The starting design is an 85-residue helical minibinder that rests mainly its fourth helix, with support from its second and third, against the target, RNA polymerase subunit sigma-54 from Noviherbaspirillum (possibly a single domain of it). All structures and outcomes described here are computed predictions, untested by experiment.

Target sequence: MVNSLNIKFHNIPASEAVEAEIRKRAEKLSQISDRINRCDVTVETSGKHKHQGHEYEVRIDLTIPGAEIVLNRTHPNEDVYIAVRDAFDAAARKLKEHIHVQRGDVKAHEAHEAHEAPAE

Starting design: DRLHRLVKKLFKRAKKFNFSEEMKKLLDKAEKRLDKAKDLNDEELEKKLEKIEKRADKIDEEDEEEERESIYIQFTFLIEMYINQ

Folding the sequences together gives this model.
Amino acid sequence: MVNSLNIKFHNIPASEAVEAEIRKRAEKLSQISDRINRCDVTVETSGKHKHQGHEYEVRIDLTIPGAEIVLNRTHPNEDVYIAVRDAFDAAARKLKEHIHVQRGDVKAHEAHEAHEAPAE
Amino acid sequence: DRLHRLVKKLFKRAKKFNFSEEMKKLLDKAEKRLDKAKDLNDEELEKKLEKIEKRADKIDEEDEEEERESIYIQFTFLIEMYINQ
């Protein structure tokens, strides 16, 4: 389970519907890893609140032991559900990638023997 | 008026589905907001809800549970944003 889930609404009023969806999605992340210490989610409008339709962006910052996974990608969408879904899908992919590397199951996946020689 | 009827129609449609308890609570709260906002008249909201109704019509035949939740989360969100702060 996520030890701490923080939800912020920036430039839009808080929404119980969006918070509930975020909580559901965060719980699904905890099924991937039970070591998520903190999940910070920011929901914001991507345009001016008076002159635009409602496009929404979601940012997620995951704090796990030894790492911080930051999703600073903006994915504006008129449908707030899709904005939340897309952000959490990206977070899940990053979390799985991090867990995979951390367990060492595919240590050679990074061309470990190649030793990243191009890194000169 | 028209907006009010559209919103009521969407709430009636939503009650036909077996949503999670959390979603049911969200819908119930949104319906209570609508009841308090007796003379709601917002052309932008009406247009957005018409799009939602069309999406809901397509889903009712052979539903994807996730798509249905998407529609009604968005519906509830719009009610929260446009009806009463």

On the binder's fourth helix, Phe77 lies against target Ser15, Val18, Tyr56 and Val80, while Glu80 hydrogen-bonds to target Ser15 and the backbone of Glu16 and Ala17. Binder Ser70 and Ile73 lean on target Tyr81. Around them, binder Lys29, Arg55 and Glu69 form salt bridges with target Glu16, Asp79 and Lys24, respectively.

The variant K25R/Q74N ranks far better than the start. On the second helix, Lys25 has no lasting contact, whereas Arg25 pairs with target Glu16. On the fourth, Gln74 hydrogen-bonds to the backbone of target Glu78 and Val80; the shorter Asn74 keeps the bond to Val80 and exchanges the other for one to Asp79. Either mutation could account for the gain, and both are carried forward.

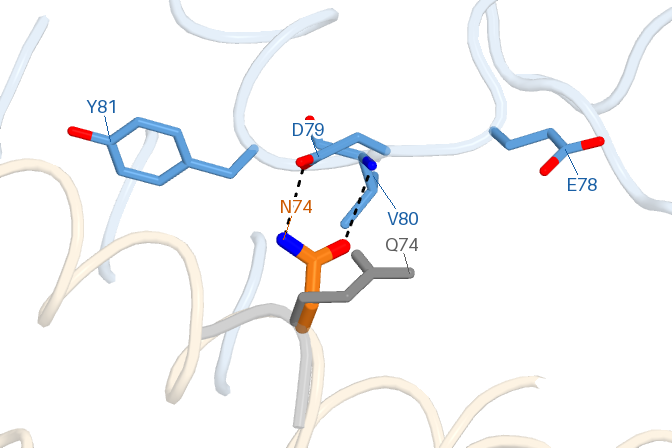
Q74N beside target Glu78, Asp79 and Val80, with the old side chain in gray, the new one in orange and target residues in blue. The close-ups each come from a single predicted structure, whose polar contacts are dashed; the text goes by what most predictions agree on, which may be fewer bonds.

L26M/K29R/S70I is predicted to bind far worse than the best design so far. Beforehand, binder Leu26 covers target Glu16 and Ala17, Lys29 pairs with that same glutamate, and Ser70 meets target Tyr81. The variant cannot be placed reliably on the target, so its new contacts are unknown.

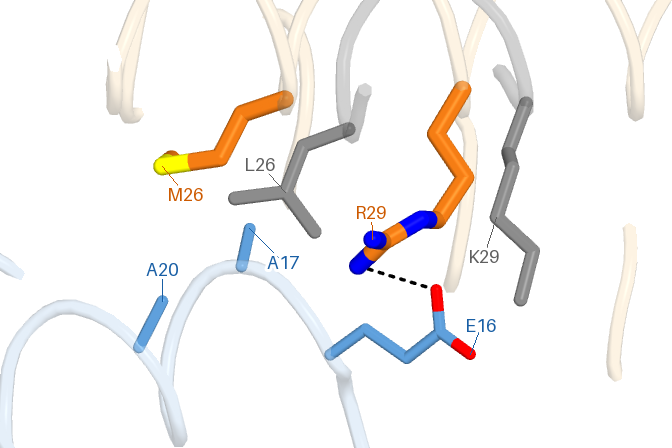
L26M and K29R near target Glu16, Ala17 and Ala20.

E66D ranks worse. Glu66, on the fourth helix, forms a salt bridge with target Arg25 and both touches and hydrogen-bonds to target Tyr81. Asp66 holds none of these contacts. Since the charge is unchanged, the likely cause is reach: aspartate is one methylene shorter.

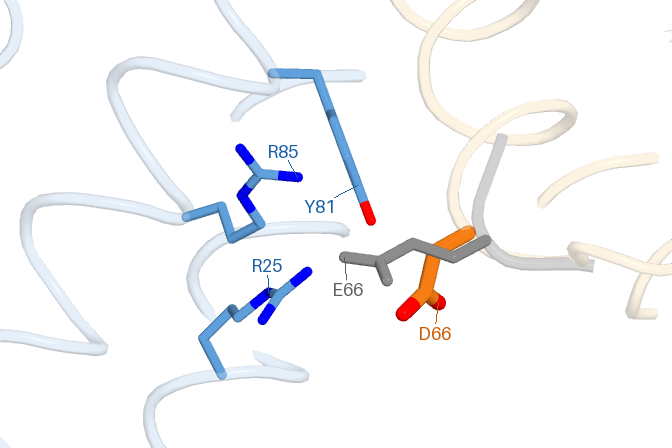
E66D with target Arg25, Tyr81 and Arg85.

The calculation disfavors E44Y/I73F. On the third helix, Tyr44 gives up the glutamate's hydrogen bond to the backbone of target Gly53 and lies against His51 and His54. Phe73 extends beyond target Tyr81 to Ala17, Val18, Glu21 and Val80, while binder Glu66 loses its salt bridge. The broader packing may not repay the lost polar interactions.

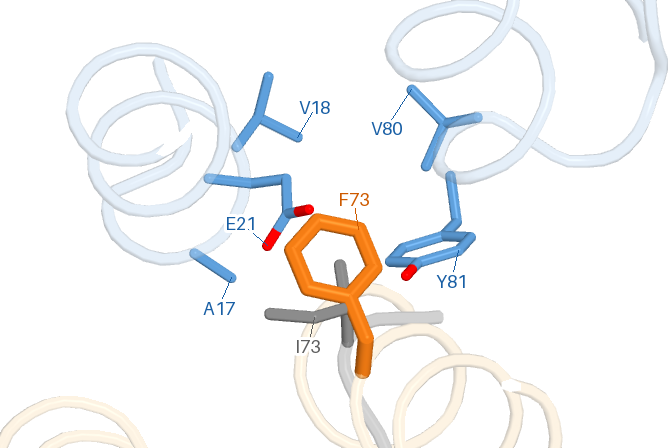
I73F among target Ala17, Val18, Glu21, Val80 and Tyr81.

E66D/N74R/E80N is predicted to be very harmful. No dependable binding mode emerges. Besides repeating the shortening of binder Glu66, the variant puts a long cation where Asn74 bonds to target Asp79 and Val80, and removes the carboxylate beside target Ser15. Any of these could contribute.

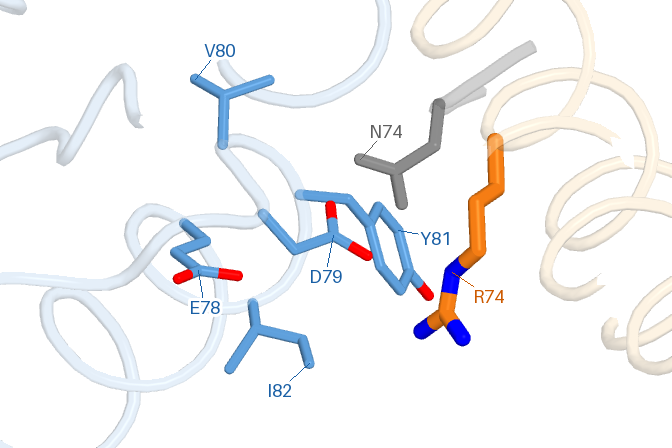
N74R alongside target residues Glu78 to Ile82.

With E22L/L26N/E69Q, predicted binding is worse. Binder Leu22 touches target Ala20 as the glutamate did, but Asn26 retains only target Glu16 and loses Ala17. Gln69 reduces the salt bridge with target Lys24 to a neutral hydrogen bond. Poorer nonpolar cover and weaker charge pairing plausibly outweigh gains elsewhere, including a hydrogen bond from binder Ser70 to target Asp79.

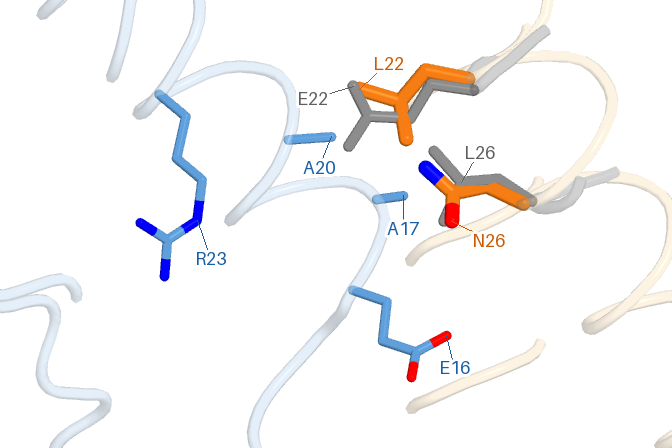
L26N and E22L facing target Glu16, Ala17, Ala20 and Arg23.

K51G/E69R/E80V ranks far worse. Its placement is uncertain, leaving only the old contacts as a guide. Binder Lys51 merely grazes target Glu78, though glycine could loosen the third helix. Arg69 would bring positive charge toward target Lys24, and a valine side chain cannot accept the hydrogen bonds that binder Glu80 receives.

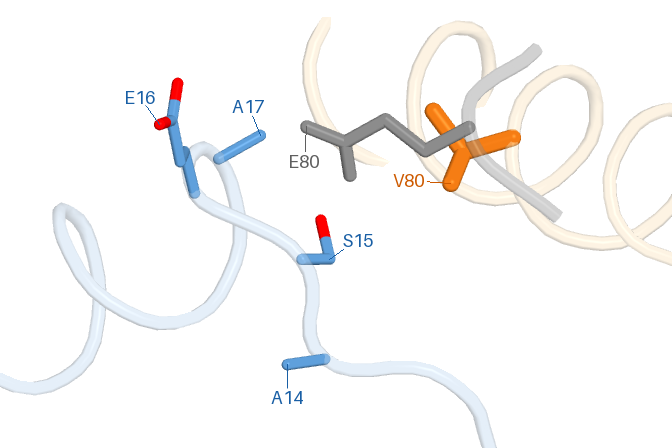
E80V next to target Ser15, Glu16 and Ala17.

R13K/K38E/M81I is strongly disfavored. Binder positions 13 and 38 have no steady contact before or after, and Ile81 rests on target Pro13 as methionine did. Binder Asn74 now touches target Asp79 without hydrogen-bonding to it, but the contacts do not readily explain so large a drop.

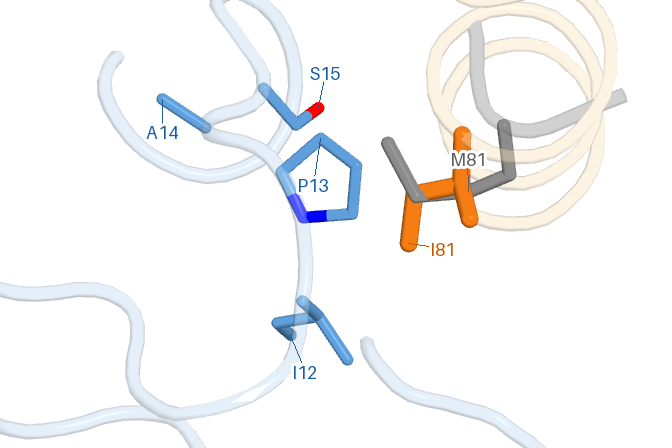
M81I with target Ile12, Pro13, Ala14 and Ser15.

E80S alone is predicted to bind far worse. The binder no longer finds a well-defined position. Its Glu80 meets target Ser15 and the backbone of Glu16 and Ala17 at the start of a helix, where exposed amide groups welcome a negative charge. Serine is probably too short to cap this helix, and it lacks the charge. The cap appears valuable despite the like charge of target Glu16 nearby.

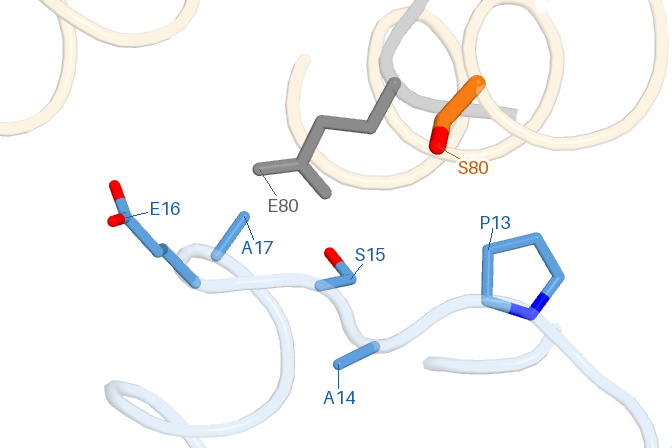
E80S beside target residues Pro13 to Ala17.

L26K/S70I/N74A ranks far below the best design so far. The modelled complex is too uncertain to show new contacts. Lys26 would put a charge where leucine covers target Ala17, Ile70 would add bulk beside target Tyr81, and Ala74 lacks the amide that bonds to target Asp79 and Val80. Their effects cannot be separated.

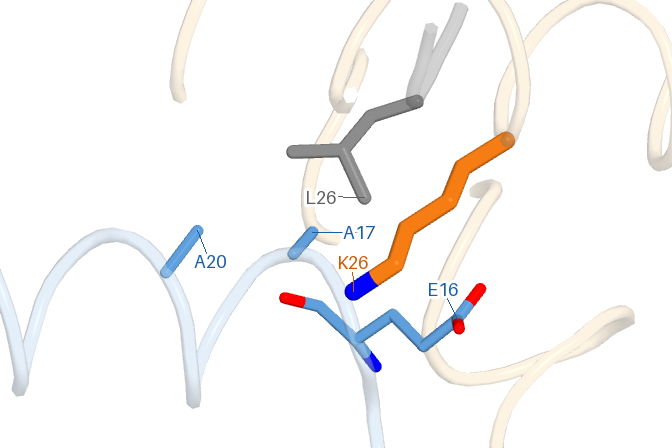
L26K near target Glu16, Ala17 and Ala20, with the variant superimposed on the earlier design's pose.

M81Q is predicted to be helpful. Like methionine, binder Gln81 lies against target Pro13, but its amide also hydrogen-bonds to that residue's backbone. A side chain of similar length with a polar tip seems to suit this loop. Binder Asn84 also comes to touch Pro13, and Ile73 reaches target Glu21. The mutation joins K25R/Q74N in the best design so far.

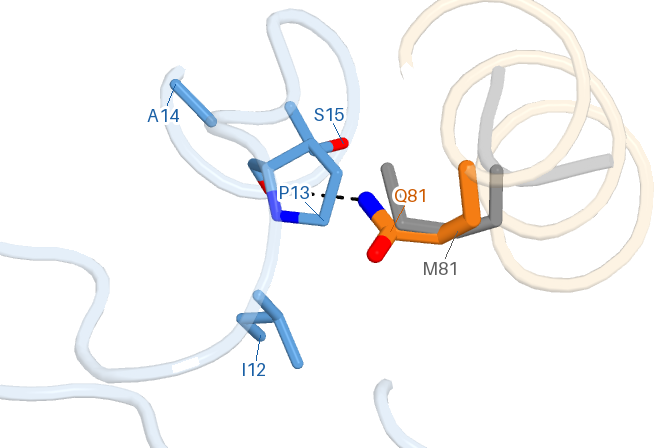
M81Q with target Ile12, Pro13, Ala14 and Ser15.

The calculation strongly disfavors N74K/E80V. It yields no trustworthy arrangement of the two chains. Lysine might in principle pair with target Asp79, but it replaces the amide that bonds there and to the backbone of target Val80. Valine removes the helix cap, which, judging from E80S, could be damaging enough alone.

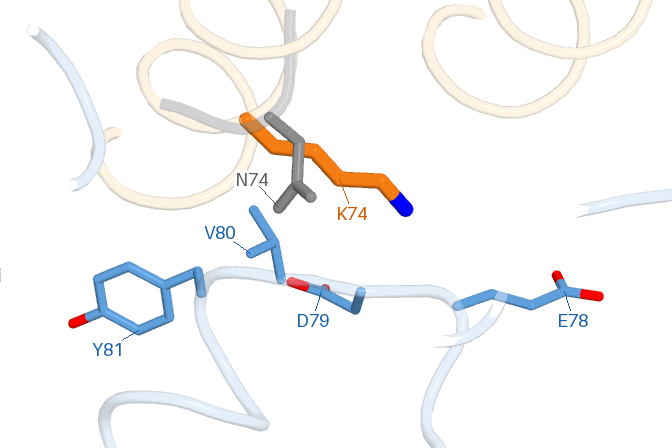
N74K near target Glu78, Asp79, Val80 and Tyr81, overlaid on the earlier design's pose.

N74L/F77T/E80L is predicted to bind much worse. Here too the binder's position is unresolved. The leucines cannot reproduce the side-chain hydrogen bonds of binder Asn74 and Glu80, and threonine would fill little of the space that Phe77 occupies against target Val18, Tyr56 and Val80.

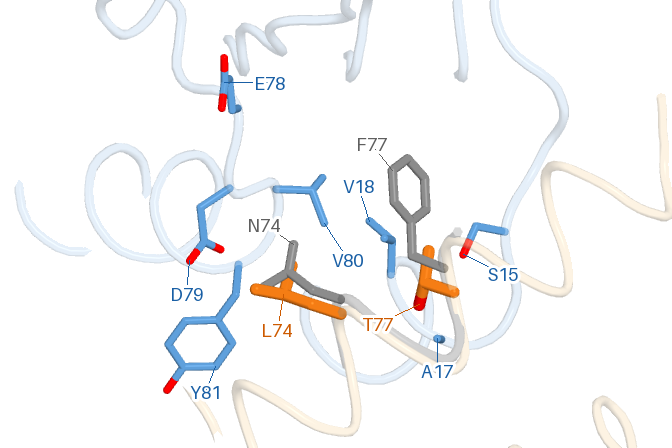
F77T and N74L near target Val18, Asp79 and Val80, with the variant placed in the earlier design's pose.

E44S/E69G ranks worse. Neither new residue keeps a lasting contact. Binder Glu44 only brushes the target loop from Gln52 to His54, so the loss of the salt bridge from Glu69 to target Lys24, or glycine's poor fit in a helix, seems the likelier cause.

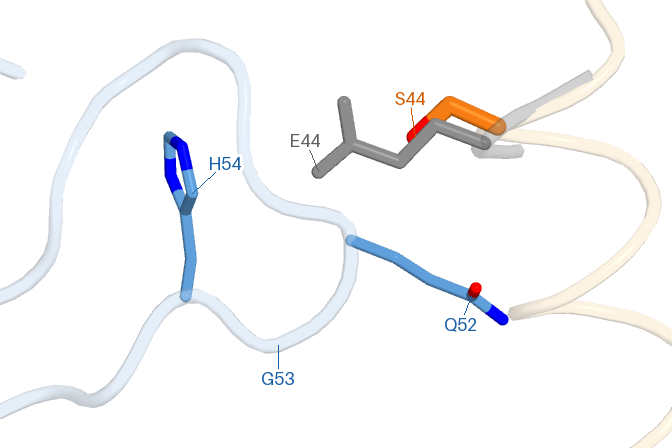
E44S by target Gln52, Gly53 and His54.

L26R/F77R is predicted to do great harm. The variant has no reliable docked position. Both mutations replace nonpolar packing residues with long cations. Although target Glu16 offers a possible partner for Arg26, burying Arg77 against target Val18 and Val80 would probably be costly.

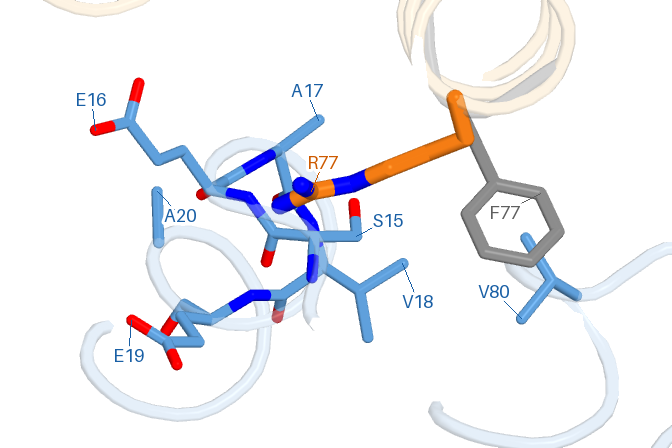
F77R near target Ser15, Val18 and Val80, superimposed on the earlier design's pose.

F11L/T76V/N84P ranks better and is retained. Binder Val76 sits on target Ala17 as threonine did, with a methyl in place of the hydroxyl, which may suit that nonpolar neighbor. Position 11, on the first helix, has no steady contact either way, and Pro84 gives up the asparagine's contact with target Pro13. Binder Ile73 shifts from target Glu21 to Ala17, and Glu66 loses its hydrogen bond to target Tyr81. These mixed changes do not show which mutation helps.

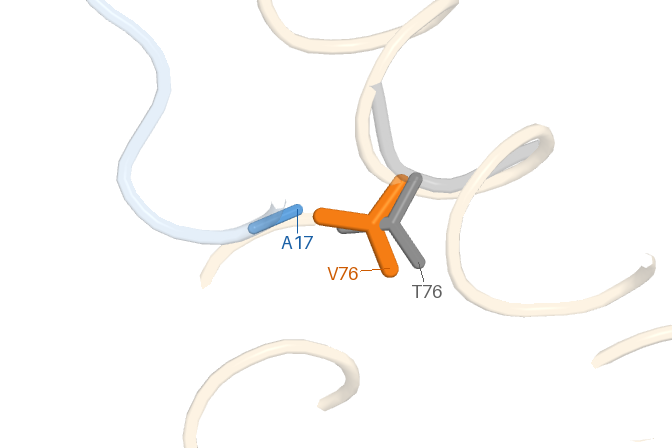
T76V against target Ala17.

The best design overall carries F11L/K25R/Q74N/T76V/M81Q/N84P. It ranks far better than the start, and its interface is predicted with confidence.

Final design: DRLHRLVKKLLKRAKKFNFSEEMKRLLDKAEKRLDKAKDLNDEELEKKLEKIEKRADKIDEEDEEEERESIYINFVFLIEQYIPQ

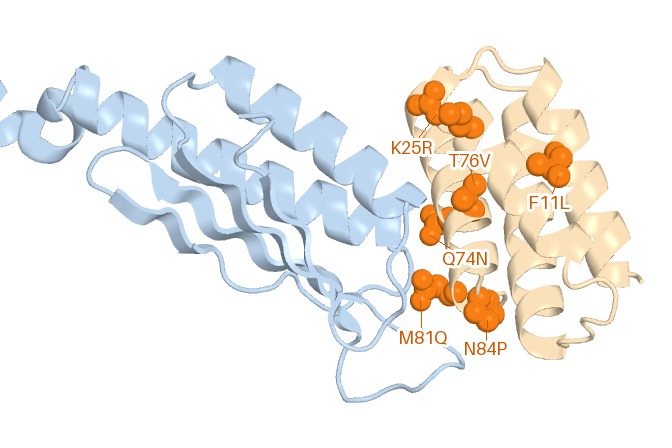
The final complex, with the target in pale blue, the binder in pale orange and the side chains that differ from the start as orange spheres.

Against this target, the predictions favor an interface carried by the binder's fourth helix. The clearest requirement is glutamate at position 80, capping the target helix that follows Ser15. Single mutations also support glutamate over aspartate at 66, within reach of target Tyr81 and a nearby arginine, and glutamine at 81, bonding to the backbone of target Pro13.

Evidence from combined mutations is less direct. It favors an aromatic ring at binder position 77 against target Val18, Tyr56 and Val80, a short amide at 74 beside target Asp79, and an acid at 69 facing target Lys24. Around target Ala17, it favors the moderately sized aliphatic residues Leu26, Ile73 and Val76. Binder Lys29 supplies a positive partner for target Glu16; Arg25 arrives with a large gain, although its own salt bridge is absent from the final complex. The changes to avoid are shortening or neutralizing the interface acids, putting charge at the nonpolar positions, and trading hydrogen bonds for bulk.